# A helical minibinder against a BTB domain-containing protein

An aspartate stands out on the target's binding site, a charged side chain at the edge of a helical surface made largely of alanine, valine, leucine and isoleucine. The target is a BTB domain-containing protein from Sordariomyceta, and the sequence used may represent just one domain.

Target sequence: MTNATVSQILDIVPDGDIILVVGPDKTKLRVKSMLLMAASKPFLAMLRLNWKEGHDMQQQNGPHEVSLPDDNATAMEIICAVIHFQNDKIPQTLPASDVLAVALAADKYDFLNAI

Starting binder, 76 residues: MSEEERRRRRARLEKIIALIQIILRDPDEEALDEAAEVLIEFVRRGKFSPEDILDILEKSPFPELAEYFRARYFSQ

Here is the predicted structure of the unmutated complex.
């Protein structure tokens, strides 16, 4: 019974160094910060400050959580899958509402820079 | 709005359209029609101009979406 249905954290990649806590349901996505920063200037600015400024040095044990309470969790999951080259995690079909949510998140975070 | 702001807005639209193309992959007619509706919603929200959307789509490797967008935008 140690499978993903019990976990609160969705691994985009299992070796991710940060956890995004997204939306009102606080959906947790494990991701690689360097890929997120490369794909998005807003995330570069956000994570570089948290990662490299002195107030985070005492919390460098284990994955850092980044709260995104106003963002759509489904959209962020799909975008993160694209960023991490996880094609099998991108649904084969998407309803218009999910495509719209992805497009709105991309507009907000200036996704995707060429990787 | 300044020329620089217009250029940045257009670049952002290009990235959004490219991302839609990535997540849809081999879209059938229903998926193309739904993607066109998403782009129409951006027009309704005042985020992007329909002229910019059409120009980007027609120059992309995804020109079929331009026809679906045009059909929805000009059908009322």
């Amino acid at each position: 019974m140690t499978n993903a249905t019990v976990s609160q954290i969705l691994d985009i990649v299992p070796d991710g160094d940060i956890i995004l806590v997204v939306g009102p349901d606080k959906t947790k996505l494990r991701v690689k910060s360097m890929l997120l920063m490369a794909a998005s200037k807003p995330f570069l600015a956000m994570l570089r400050l948290n990662w490299k400024e002195g107030h985070d040095m005492q919390q460098q044990n284990g994955p850092h959580e980044v709260s995104l309470p106003d963002d759509n969790a489904t959209a962020m999951e799909i975008i993160c899958a694209v960023i991490h080259f996880q094609n099998d995690k991108i649904p084969q079909t998407l309803p218009a509402s999910d495509v719209l949510a992805v497009a709105l998140a991309a507009d907000k975070y200036d996704f995707l820079n060429a990787i | 709005m300044s020329e620089e702001e217009r250029r940045r807005r257009r670049a952002r639209l290009e990235k959004i359209i490219a991302l839609i193309q990535i997540i849809l992959r081999d879209p059938d007619e229903e998926a193309l029609d739904e993607a066109a509706e998403v782009l129409i919603e951006f027009v309704r929200r005042g985020k992007f101009s329909p002229e910019d959307i059409l120009d980007i789509l027609e120059k992309s490797p995804f020109p079929e979406l331009a026809e679906y967008f045009r059909a929805r935008y000009f059908s009322q």

All structures and binding effects described here are computed rather than measured. Each design makes one substitution in the running best and is compared with it. Residues numbered above 76 always belong to the target.

## The first helix

The Leu19 to Phe variant is predicted to associate with the target far less readily than the starting binder. Leu19, on the binder's first helix, packs against the target's Ile79, Val82, Val102 and Leu112. Phenylalanine yields no reliable bound structure, perhaps because a rigid ring fits this aliphatic pocket poorly.

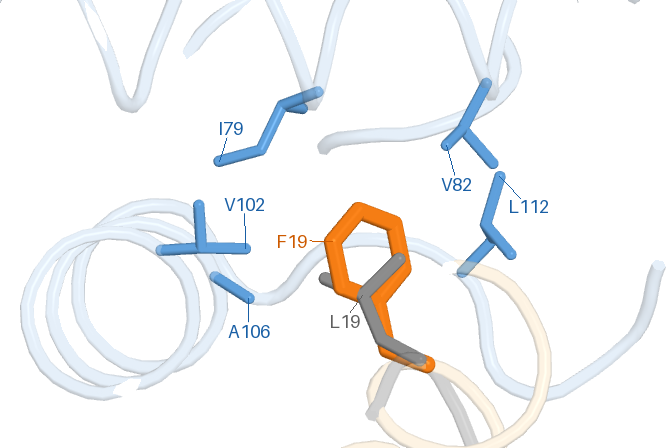
Leu19 to Phe beside Ile79, Val82, Val102, Ala106 and Leu112, with the old side chain in gray, the new in orange and target residues in blue. Only one of the repeated predictions is pictured each time, with dashes for its possible hydrogen bonds; only those that persist from model to model count as bonds in the text.

The Ile23 to Tyr variant's modelled grip is much looser than before. One helical turn along, the binder's Ile23 rests on the target's Leu94 and Val102. With tyrosine the binder cannot be placed with confidence, which suggests little room for a large ring with a polar tip.

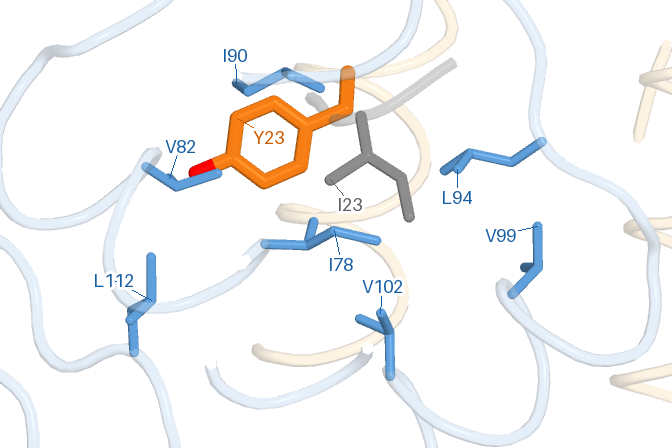
Ile23 to Tyr, overlaid on the earlier pose, near target residues including Ile78, Leu94 and Val102.

If Ile16 is changed to His, the binder is expected to bind far worse. Ile16 covers the target's Ala103 and Ala106 and lies against Asp107. The variant's position is uncertain, but a polar imidazole is plausibly a poor cover for alanine methyl groups.

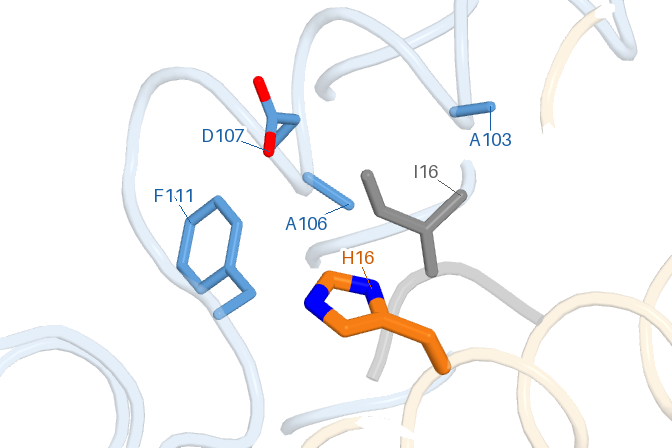
Ile16 to His beside the target's Ala103, Ala106, Asp107 and Phe111.

## The middle of the second helix

For the Val38 to Ala variant, predicted affinity rises, and this design becomes the running best. The binder's Val38 packs on the target's Val99 and Leu100, and alanine keeps both while adding Ala96. Elsewhere, the binder's Ile23 gains the target's Ile78, Glu34 gains Pro95 and Glu37 gains Ala96, although Lys15 leaves Phe111. A smaller side chain reaching more of the target suggests that the helix settles closer. Alanine also suits a helix better than β-branched valine does.

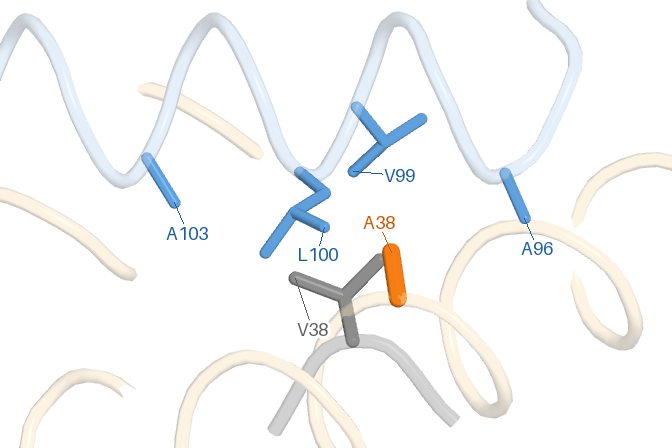
Val38 to Ala beside the target's Ala96, Val99, Leu100 and Ala103.

## The aliphatic pocket and its margin

When introduced into the Ala38 binder, Leu19 to Phe severely impairs predicted binding. This time a bound structure is available: the ring keeps the target's Ile79, Val82 and Val102 but trades Leu112 for Ala106. The binder's Ile16 loses Ala106, and Ile23 loses Ile78 and Leu94. New contacts from the binder's Ile22 to Ile115 and from Glu30 to Thr93 evidently do not compensate. The ring seems to fit only by disturbing its neighbours.

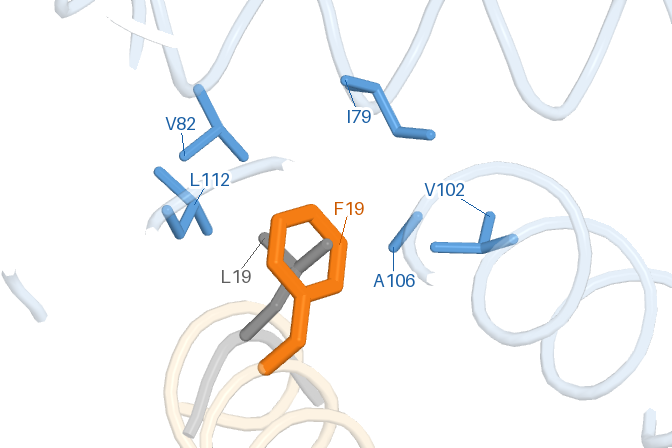
Leu19 to Phe in the Ala38 binder, beside the target's Ile79, Val82, Val102, Ala106 and Leu112.

Once Leu19 is replaced by Arg, computed affinity is far lower, and no dependable pose remains. Burying a charge among the hydrocarbon side chains that surround the leucine is probably costly. Taken with phenylalanine, this implies that the pocket selects for both shape and nonpolar character.

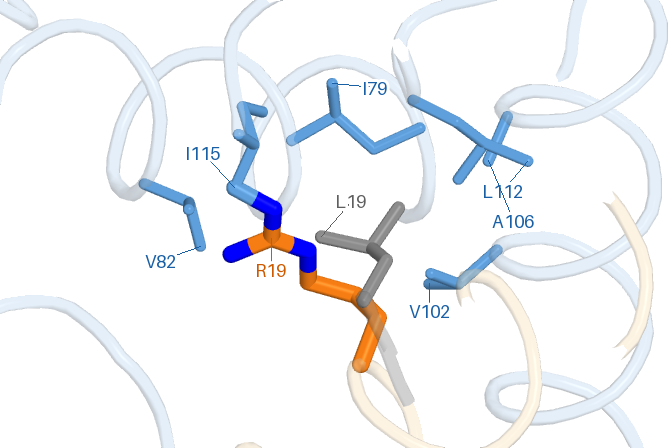
Leu19 to Arg among target residues including Ile79, Val82, Val102 and Leu112.

The Arg25 to Pro variant is predicted to associate about as readily as the running best, and is not kept. From a binder loop, Arg25 hydrogen-bonds to the backbone of the target's Asn87, Ile90 and Pro91 and packs on Ile90. Proline makes no lasting contact, and the binder's Phe42 also loses Leu100. The hydrogen bonds may add little because water can satisfy these groups nearly as well.

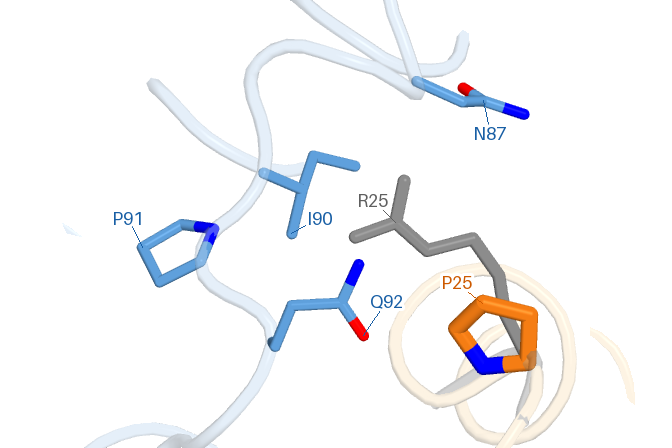
Arg25 to Pro beside the target's Asn87, Ile90, Pro91 and Gln92.

The Ile22 to Leu variant's modelled grip is hardly tighter or looser than before, so isoleucine stays. On the binder's first helix, Ile22 packs against the target's Val82, which leucine only grazes. That contact appears to be peripheral.

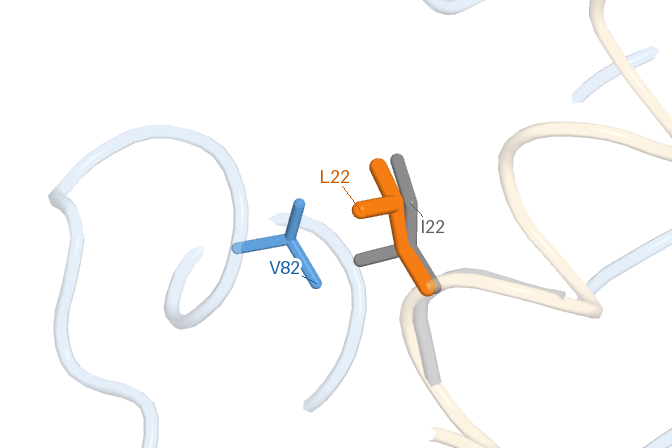
Ile22 to Leu beside the target's Val82.

## The target helix from Ala96 to Asp107

If Phe42 is changed to Lys, the binder is expected to bind much worse. From the binder's second helix, Phe42 spreads across the target's Leu100, Ala103, Leu104 and Asp107. Lysine might in principle pair with the aspartate, yet no trustworthy complex emerges. Covering the nonpolar patch probably matters more than adding a complementary charge.

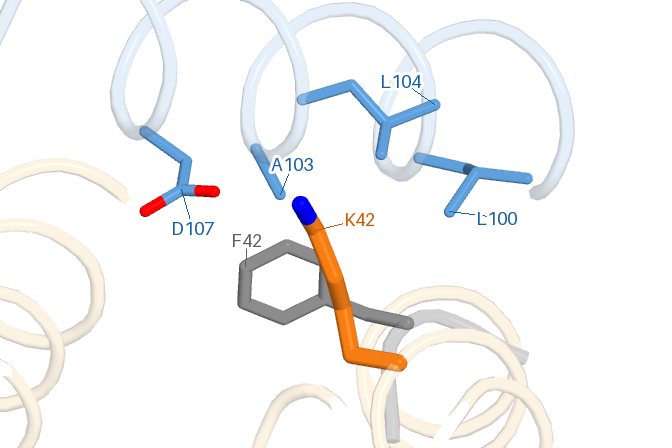
Phe42 to Lys, overlaid on the earlier pose, beside the target's Leu100, Ala103, Leu104 and Asp107.

For the Ile20 to Lys variant, predicted affinity falls steeply. Ile20, on the binder's first helix, packs on the target's Val99, and lysine leaves the binding mode unresolved. The charge may be unwelcome against valine, or it may upset packing between the binder's own helices.

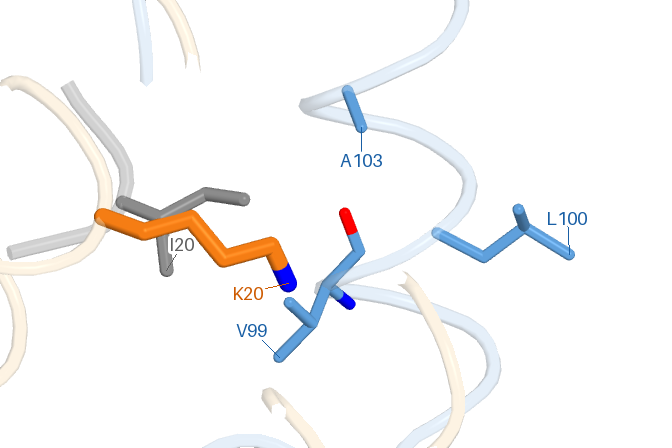
Ile20 to Lys, overlaid on the earlier pose, beside the target's Val99, Leu100 and Ala103.

When introduced into the running best, Glu37 to Arg has little effect on predicted binding and is set aside. Glu37, on the binder's second helix, lies against the target's Ala96, whereas arginine merely brushes it. Tolerance of a charge reversal suggests a position open to solvent.

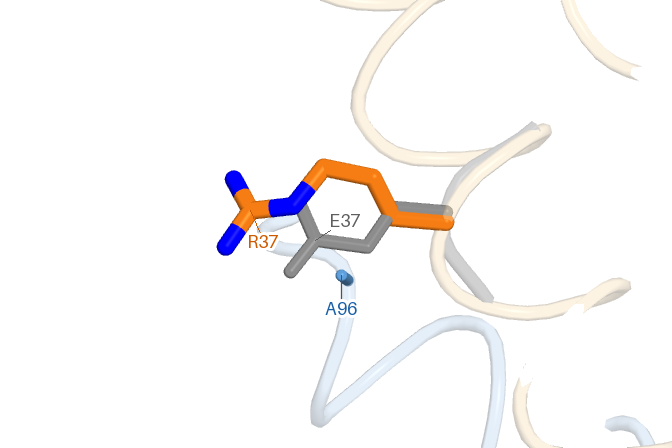
Glu37 to Arg beside the target's Ala96.

Once Glu37 is replaced by Asp, computed affinity is essentially unchanged, and glutamate remains. The shorter acid scarcely reaches the target's Ala96, again implying that this contact contributes little.

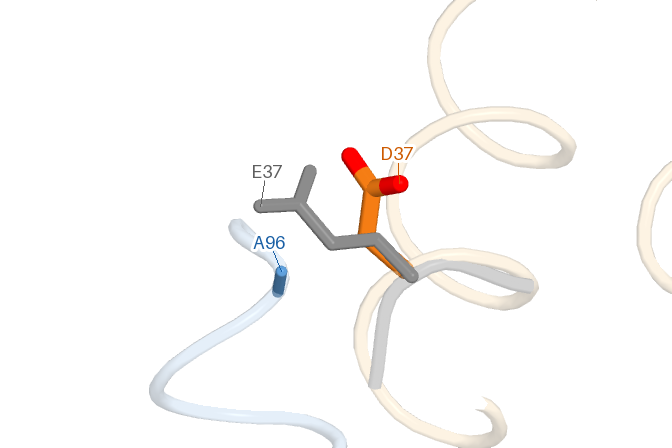
Glu37 to Asp beside the target's Ala96.

## An outlying loop and the rim

The Phe62 to Met variant is predicted to associate more readily than the running best, and replaces it. Neither side chain, in this binder loop, makes a steady contact with the target. Elsewhere, the binder's Ile23 loses Leu94 and Phe48 loses Asp107. The contacts do not explain the gain, which might arise within the binder's own fold.

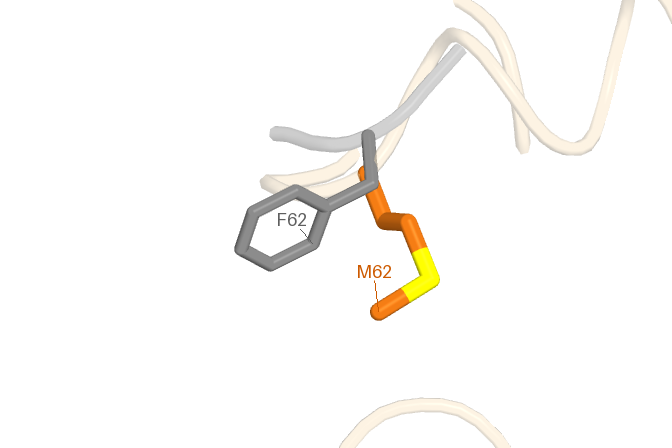
Phe62 to Met, with no target residue close enough to be drawn.

The Ile22 to Arg variant's modelled grip is much the same as before, and the substitution is not retained. Arginine gives up firm packing on the target's Val82 for glancing contact with Val82, Phe85 and Leu112. As with leucine, the result fits a position on the rim, where a charge can presumably stay in water.

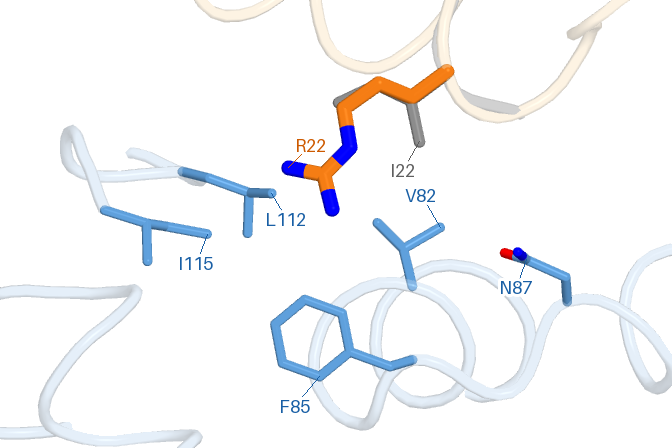
Ile22 to Arg beside the target's Val82, Phe85, Asn87, Leu112 and Ile115.

If Glu37 is changed to Phe, the binder is expected to bind about equally well, so the running best stands. The ring packs on the target's Ala96 as glutamate does, while the binder's Ile23 regains Leu94 and Lys47 forms a salt bridge with Asp107. These extra contacts bring no clear predicted benefit, and position 37 appears indifferent to acidic, basic and aromatic side chains.

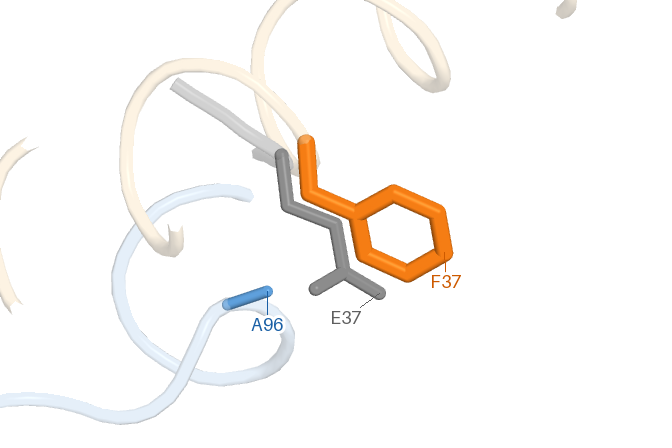
Glu37 to Phe beside the target's Ala96.

For the Glu34 to Leu variant, predicted affinity stays roughly level, and glutamate is kept. Glu34, on the binder's second helix, packs on the target's Pro95 and Ala96 and hydrogen-bonds to the Ala96 backbone. Leucine cannot form that bond and only skims the stretch from Thr93 to Ala96. The bond seems dispensable, though a lower cost of shedding water could mask its loss.

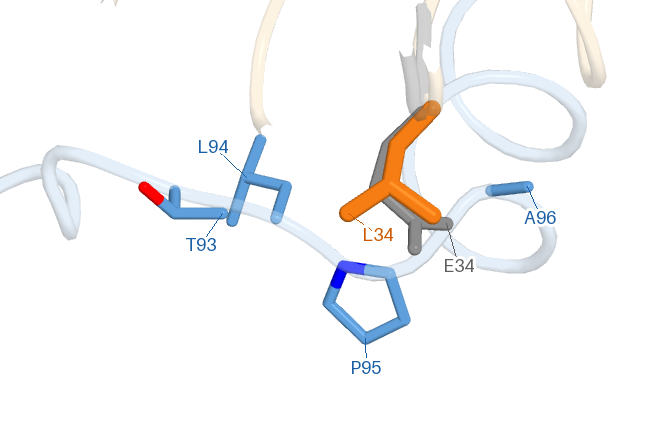
Glu34 to Leu beside the target's Thr93, Leu94, Pro95 and Ala96.

## The assembled interface

The best design overall carries Val38 to Ala and Phe62 to Met. It is predicted to bind far better than the starting binder, with a confidently modelled interface.

Final sequence: MSEEERRRRRARLEKIIALIQIILRDPDEEALDEAAEALIEFVRRGKFSPEDILDILEKSPMPELAEYFRARYFSQ

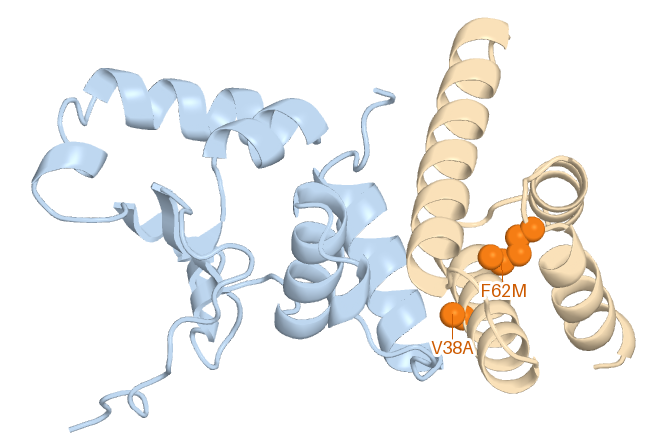
The final complex, with the target in pale blue, the binder in pale orange and the substituted side chains, Ala38 and Met62, as orange spheres.

The predictions favor a closely fitted nonpolar core. On the binder's first helix, this means leucine at 19 for the pocket of Ile79, Val82, Val102 and Leu112, and isoleucine at 16, 20 and 23, facing Ala103, Val99 and Val102 respectively. On the second helix, they favor a small alanine at 38 against Ala96, Val99 and Leu100, and the broad ring of Phe42 over Leu100, Ala103 and Leu104. Methionine is preferred to phenylalanine at 62, away from the interface.

At the edge, the binder's Arg12 and Lys15 form salt bridges with the target's Asp107 and Asp110, although neither position is tested. Binder positions 22, 25, 34 and 37 accept every replacement tried without clear gain. The substitutions to avoid, on these predictions, are bulky rings at 19 and 23, histidine at 16, and positive charge at 19, 20 or 42, even where the target's aspartate lies close by.